Q: What surface does the nanobody cover on this target, a phage related protein from Bartonella, or possibly one domain of it?
Target sequence: MIDYFFFPEKITQQAPVEFAIPVFDLRVYCKEISASVVPDMKKEVYQHCFNLESEAYFAIREMWDRLSDSAKKRCLTMVRPGDGNYFLLRDCFLNEQENKKGKIRNYF
Starting nanobody: QVQLVESGGGLVQAGGSLRLSCAASGFTSGILYAAWYRQAPGKEREWVAAIIWFNGKTKYADSVKGRFTISRDNAKNTVYLQMNSLKPEDTAVYYCYVVGGGPYWGQGTQVTVSA

This is the structural model for those sequences.
């Protein structure tokens, strides 16, 4: 008599990949950016870099849910984790939004 | 793509003036810092002048203080170097250096100061 049966584990279909805002290390990035700045200006450039990157991050958060998956894919591919910063990523996303708005052809 | 295009170089007699321009294109915001460097034949590239973008604070190498003025036009994303009282030792290729979203170098513009 066999009272036990075995159910094989069901293979779960994976959900489509969802995009996430990258996590960049702003201290590393802004140190690199300020490295070739003349000594007397390094600290001020570093601090301004950090502030601009923080502002860009929050701008990305504000627009994130309105961005298409294709815009996210293009811009995230362009800004690689080791070379990326939020300012470039925001600029890419802003360009994507401007291109969609500006599709009206002007004659010439 | 960000591009830096220098212009304004040329041949000038000692005591003369030139104005260099460096236009940043393909990237319209987020410049943090700009500078001019120069390299004479057989010498190392040396810093000349720098500007912090948001407040316009400037700094100069001792060899050019009082003769050169760095400035920027925020609306045009352009850096300038006004060079007055030029000397033969100012002869060099001048390079624009811009930091904004990453560091970028221009290709250089020749400045030649004849005696």
């Amino acid at each position: 008599m066999i009272d036990y049966f075995f159910f094989p584990e069901k293979i779960t279909q994976q959900a489509p990949v969802e995009f996430a805002i990258p996590v960049f290390d702003l201290r590393v990035y802004c140190k690199e950016i300020s490295a070739s700045v003349v000594p007397d200006m390094k600290k001020e450039v570093y601090q301004h870099c950090f502030n601009l990157e923080s502002e860009a991050y929050f701008a990305i958060r504000e627009m994130w849910d309105r961005l298409s998956d294709s815009a996210k894919k293009r811009c995230l591919t362009m800004v690689r984790p080791g070379d990326g910063n939020y300012f470039l990523l925001r600029d890419c996303f802003l360009n994507e939004q401007e291109n969609k708005k500006g599709k009206i052809r002007n004659y010439f | 793509q960000v591009q830096l295009v220098e212009s304004g170089g040329g041949l000038v007699q000692a005591g003369g003036s030139l104005r260099l321009s460096c236009a940043a294109s393909g990237f319209t915001s987020g410049i943090l810092y700009a500078a001019w460097y120069r390299q004479a034949p057989g010498k190392e590239r040396e810093w000349v002048a720098a500007i912090i973008w948001f407040n316009g604070k400037t700094k100069y190498a001792d060899s050019v203080k009082g003769r050169f003025t760095i400035s920027r036009d925020n609306a045009k994303n352009t850096v300038y170097l006004q060079m007055n009282s030029l000397k033969p030792e100012d002869t060099a290729v001048y390079y624009c250096y811009v930091v904004g979203g990453g560091p970028y170098w221009g290709q250089g513009t020749q400045v030649t100061v004849s005696a």

A: It covers a largely helical patch and the adjoining loops. The target offers nonpolar side chains at I33, V37, V38, M41 and V45, acidic ones at D40 and E44, and rings at Y29, H48 and F87. Numbering runs sequentially along each chain, with no antibody scheme. All structures and binding effects here are computed, not measured.

Q: Is A to K at position 50 of the binder a neutral change for binding?

A: No, it is predicted to be highly detrimental. This CDR2 alanine rests against target M41, and with lysine the model finds no convincing bound arrangement. A long, charged side chain probably cannot fit beside that methionine.

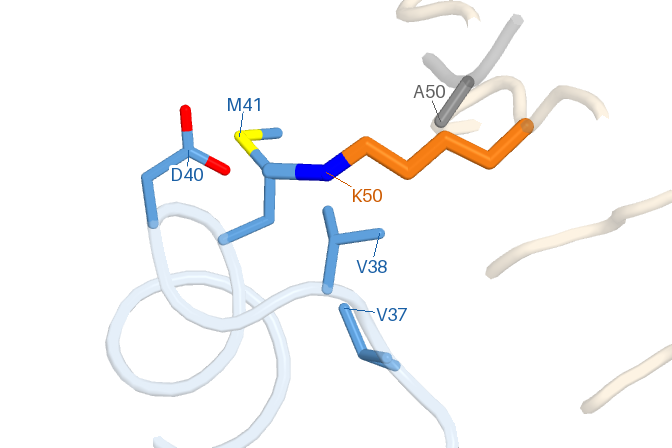
A to K at binder position 50 near target V37, V38, D40 and M41, with the old side chain gray, the new one orange and target residues blue. Throughout, dashed lines are the polar contacts of just the one model drawn; the text counts only contacts that most of the models share.

Q: Is the mutant with F to L at position 54 worse at binding than the starting design?

A: No, it is predicted to be better, and it becomes the best design so far. Both side chains in this CDR2 spot lie against target H48, while binder I52 loses its contact with target V45. The smaller leucine may fit more comfortably, but the contacts do not explain the gain.

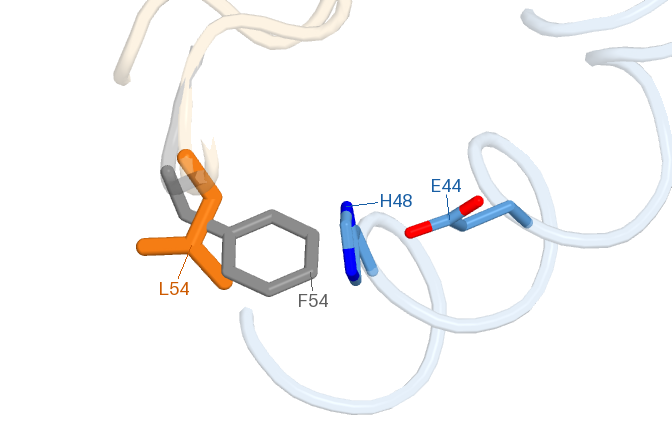
F to L at binder position 54, with target E44 and H48.

Q: Should I expect G to H at position 101 to boost binding?

A: Yes, a boost is predicted, and the mutation is kept. In the best design so far, this CDR3 glycine only grazes target Y29, I33 and N85. Histidine leans on target L88, and its backbone makes a hydrogen bond to target Y29, as glycine's does in the starting design. Having a side chain may add contact and steady the loop.

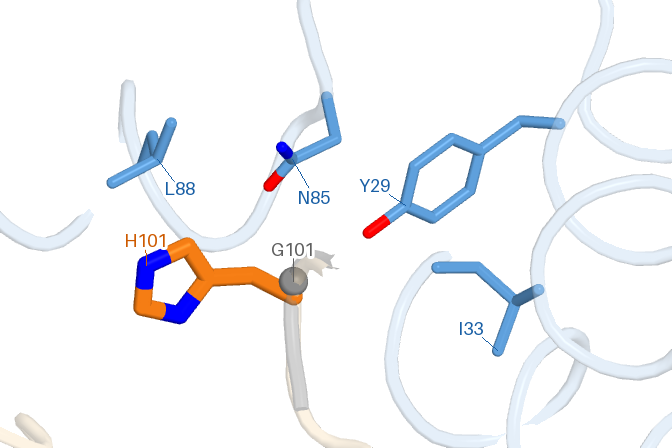
G to H at binder position 101, with target Y29, I33, N85 and L88.

Q: Consider Y to I at position 33. Does it raise, lower or preserve binding?

A: It lowers predicted binding sharply. This CDR1 tyrosine nestles against target V37, M41 and V45 and hydrogen-bonds to the backbone of target V38. The isoleucine mutant has no reliable placement on the target. Isoleucine is hydrophobic too, but lacks the ring's reach and the hydroxyl, which probably both matter.

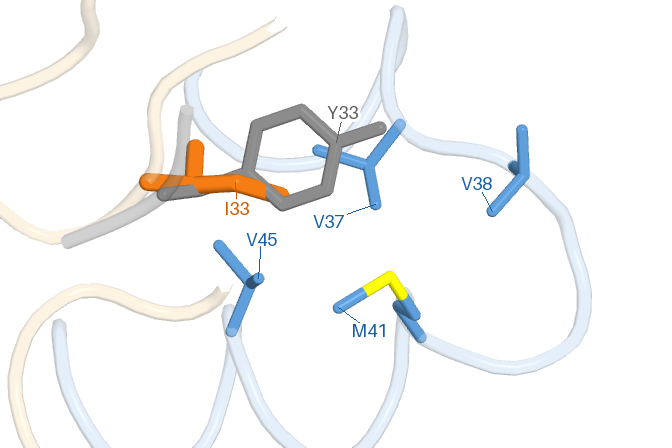
Y to I at binder position 33, with target V37, V38, M41 and V45.

Q: Is combining I to L at position 52 with G to A at position 100 an improvement or a regression?

A: An improvement, by the prediction, and both are carried forward. Leucine in CDR2 touches target M41 and E44, as isoleucine does. In CDR3, glycine brushes target Y29 and I33, and alanine only the latter.

Elsewhere, binder L32 gains contact with target V45, and binder Y33 with target V38. Binder N55 loses its hydrogen bond to target E44, and binder Y97 stops pressing against target S36. The nonpolar center may be settling more snugly, but neither mutation can be credited alone.

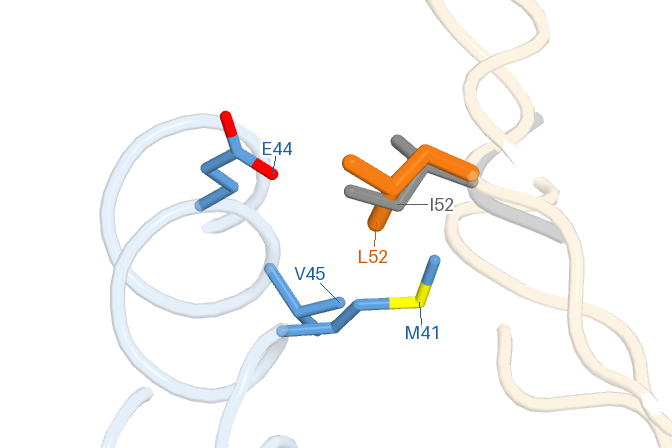
I to L at binder position 52, with target M41, E44 and V45.

Q: Is I to T at position 31, together with Y to K at position 33, neutral?

A: No, the pair is predicted to be very damaging, leaving no trustworthy model of the complex. In CDR1, I31 only skims target H48, whereas Y33 has broad nonpolar contact and its hydrogen bond. Placing a charge among the target's valines and methionine is the likelier cause, though the two effects are not separated.

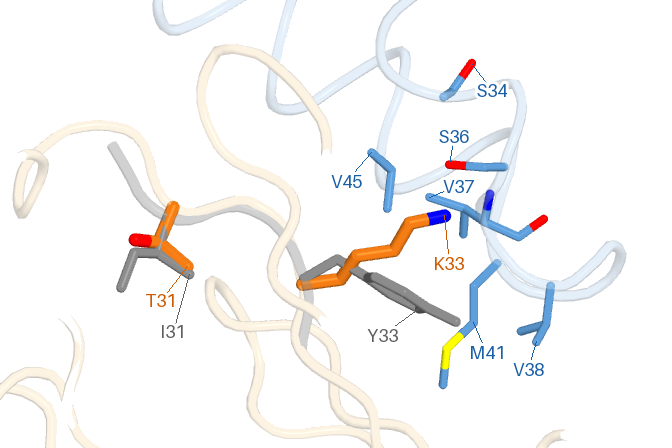
Y to K at binder position 33 and I to T at 31, laid onto the earlier design's pose, with target S36, V37, V38, M41 and V45.

Q: Does the mutant with L to S at position 32 and K to N at position 59 bind worse than the best design so far?

A: Yes, it is predicted to be worse. The CDR1 leucine spans target V45, H48 and C49, while serine reaches only H48. In CDR2, lysine's salt bridge to target D40 gives way to a hydrogen bond from asparagine.

Binder S29, Y37 and A50 pick up contacts, but binder L54, Y97 and V99 lose theirs. Reduced hydrophobic coverage, the missing charge pair or both could explain the decline.

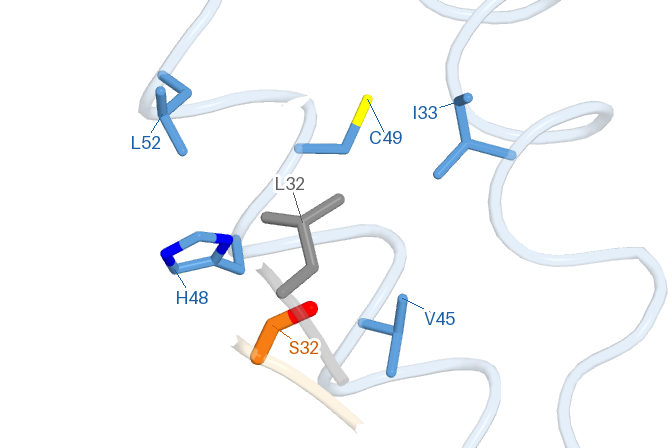
L to S at binder position 32, with target I33, V45, H48, C49 and L52.

Q: Should I expect K to R at position 57 to strengthen binding?

A: No, expect about the same predicted binding, so lysine stays. Both side chains at this CDR2 position form a salt bridge with target E44. Arginine also touches target M41 and hydrogen-bonds to the backbone of target D40, with no evident benefit. The shared positive charge may be what counts.

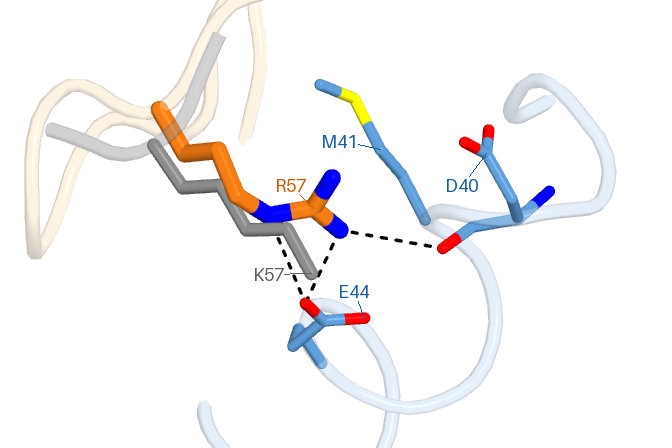
K to R at binder position 57, with target D40, M41 and E44.

Q: Take G to S at position 30 with L to H at position 54. Do they raise, lower or preserve binding?

A: They lower it greatly in the prediction. Serine in CDR1, like glycine, hardly meets target L52 and F87. Histidine gives up leucine's contact with target H48 to lie against and hydrogen-bond with target E44. Binder N55 also bonds to that glutamate, and binder S29 touches target F87.

Losing the nonpolar contact may hurt, or the loop may need glycine's flexibility. The pair cannot tell us which.

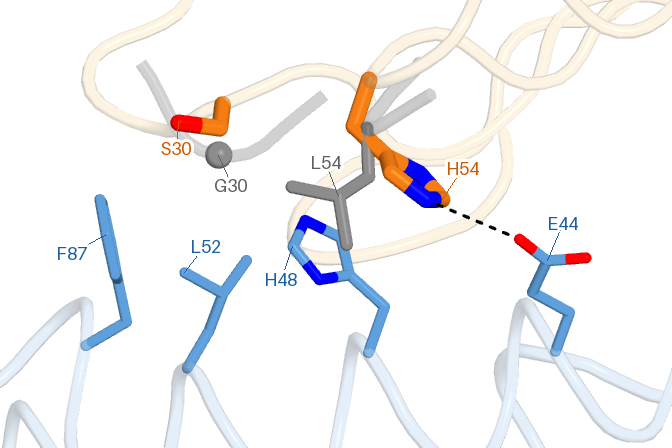
L to H at binder position 54 and G to S at 30, with target E44, H48, L52 and F87.

Q: Is the mutant with G to Y at position 30 and A to V at position 50 a step forward or back?

A: A large step back, as computed. Tyrosine turns glycine's faint contact with target L52 and F87 into real packing, and valine does the same for alanine at target M41. Binder N55 and K59 gain contacts too.

However, binder Y33 loses both its hydrogen bond and its packing with target V38, and binder L32 leaves target V45. Added bulk at either site may push these central residues out of place.

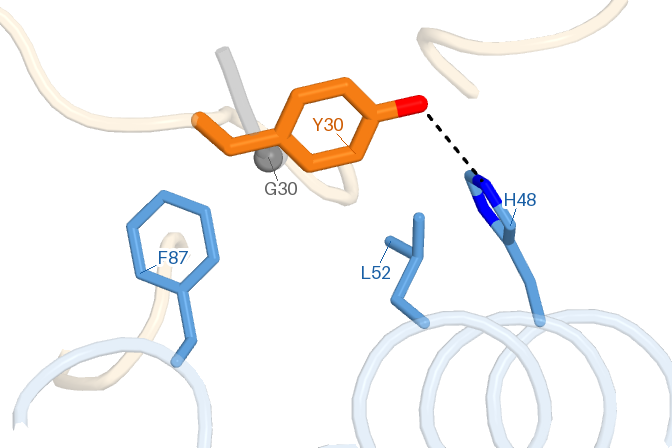
G to Y at binder position 30, with target H48, L52 and F87.

Q: Is L to E at position 54 neutral for binding?

A: No, it is predicted to be detrimental. Glutamate still lies against target H48, so the contacts alone do not explain the drop. A carboxylate is costly to shield from water, and nearby target E44 may repel it.

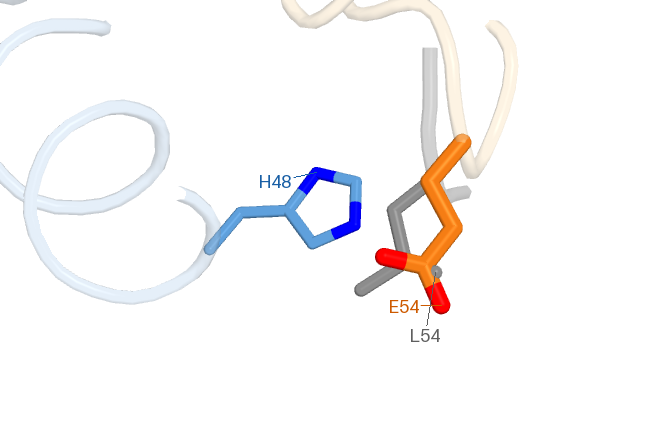
L to E at binder position 54, with target H48.

Q: Is Y to I at position 33, now made in the current best design, worse at binding than that design?

A: Yes, it is predicted to be far worse, again without a dependable bound structure. Here the tyrosine contacts target V37, V38, M41 and V45 and keeps its hydrogen bond. The mutations retained at positions 52 and 100 apparently cannot make up for its loss.

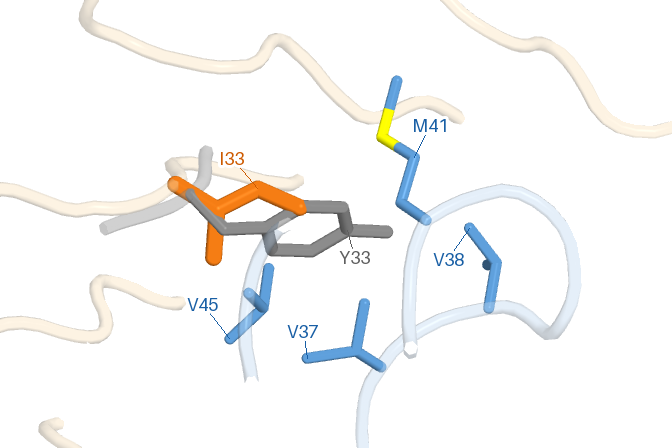
Y to I at binder position 33 in the updated design, with target V37, V38, M41 and V45.

Q: Should I expect a boost from N to H at position 55?

A: No, the prediction is essentially unchanged, and the mutation is not kept. This CDR2 asparagine now only brushes target E44, and histidine makes no lasting contact. A hydrogen bond appears between binder T28 and target D91 without noticeable benefit.

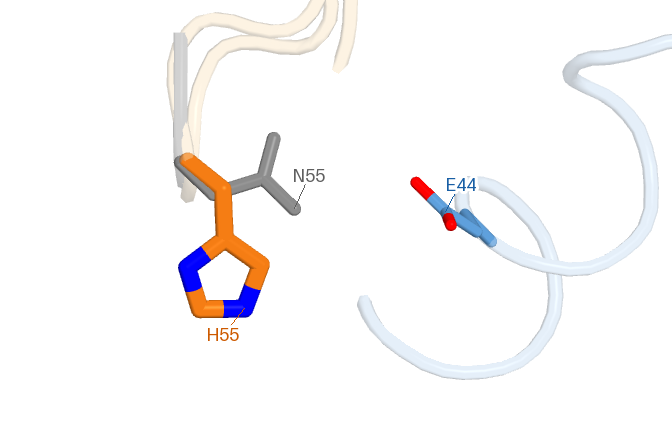
N to H at binder position 55, with target E44.

Q: Consider G to R at position 30 with L to R at position 52. What happens to binding?

A: It is predicted to fall steeply, and no credible complex emerges. The glycine sits at the fringe, by target L52 and F87, while the binder's leucine lies against target M41 and E44. Arginine could in principle pair with that glutamate, but its bulk and charge may not suit the methionine. Either mutation could be responsible.

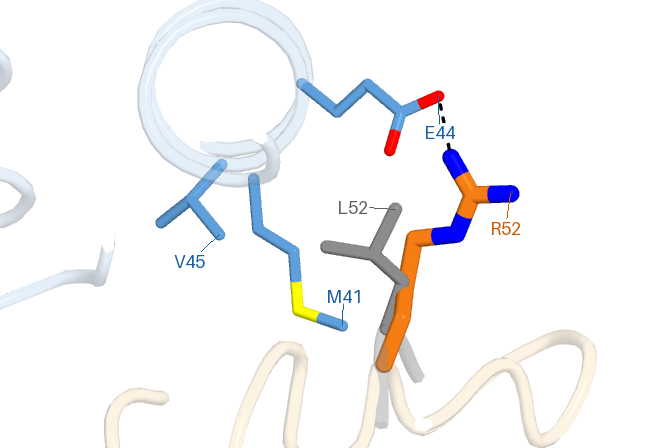
L to R at binder position 52, with target M41, E44 and V45.

Q: Is N to S at position 55 an improvement or a regression?

A: Neither: it is predicted to perform on par, and asparagine stays. Serine drops the faint contact with target E44, and binder Y33 loses its packing against target V38. Together with the histidine result, this suggests that position 55 contributes little.

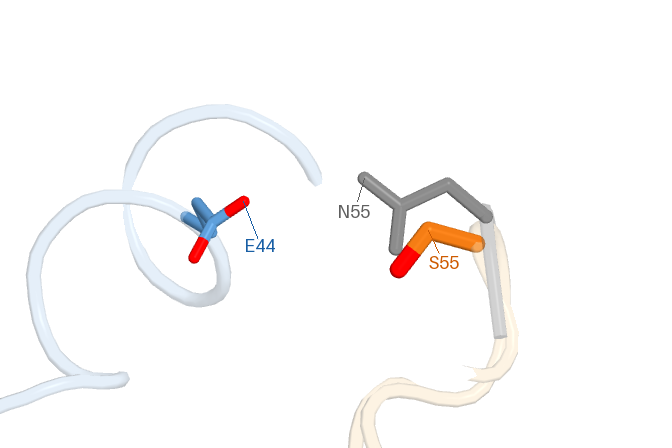
N to S at binder position 55, with target E44.

Q: Is T to R at position 28, with A to F at position 50, a neutral change?

A: No, it is predicted to be severely detrimental, and the binder's placement becomes uncertain. The CDR1 threonine only just reaches target D91, and the alanine lightly touches target V38 and M41. Crowding by phenylalanine would fit the other results at position 50, although arginine may contribute.

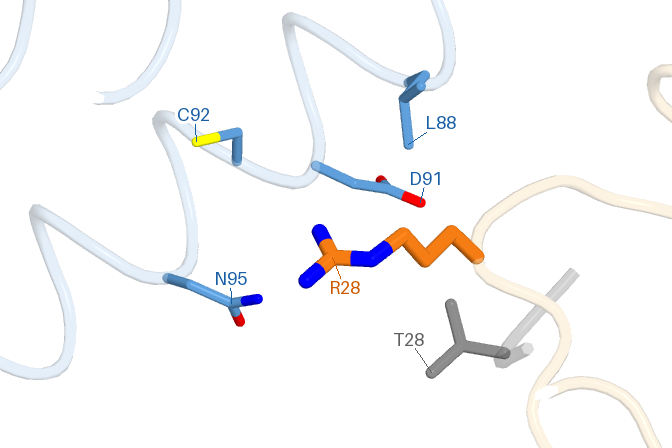
T to R at binder position 28, laid onto the earlier design's pose, with target L88, D91, C92 and N95.

Q: Which design is best overall?

A: The one with I to L at position 52, F to L at position 54, G to A at position 100 and G to H at position 101. It is predicted to bind far better than the start, with moderate confidence in its interface.
Final sequence: QVQLVESGGGLVQAGGSLRLSCAASGFTSGILYAAWYRQAPGKEREWVAAILWLNGKTKYADSVKGRFTISRDNAKNTVYLQMNSLKPEDTAVYYCYVVAHGPYWGQGTQVTVSA

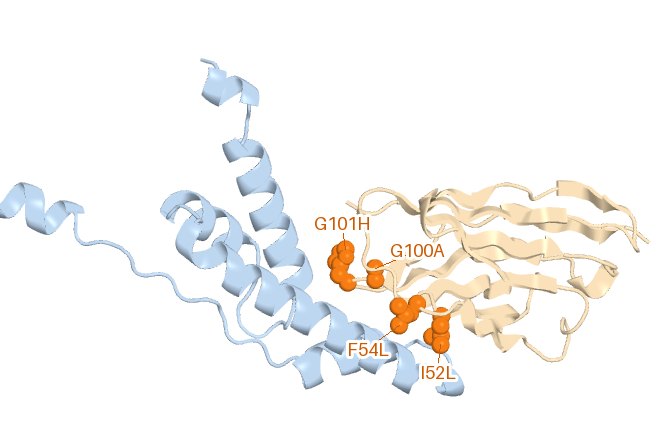
The final complex, with the target pale blue, the binder pale orange and side chains that differ from the start as orange spheres.

Q: What does this target want from a binder?

A: The predictions favor a close nonpolar fit at the center. Binder Y33 supplies a ring against target V37, V38, M41 and V45, plus a hydrogen bond to the target backbone. Leucines suit binder positions 32, 52 and 54, covering the helix from target M41 to C49. Binder W47 and V99 add packing on target V38 and I33, respectively.

Around that center, they favor positive side chains at binder positions 57 and 59, facing target E44 and D40. In CDR3, binder Y97 hydrogen-bonds to target S36, and H101 bonds through its backbone to target Y29. Position 55 tolerates both substitutions tried.

They argue against replacing binder Y33, enlarging A50 or putting an acid at position 54. Glycine looks safest at position 30, though it is only ever changed alongside another residue. Extra contacts at the edge seem a poor trade for disturbing the center.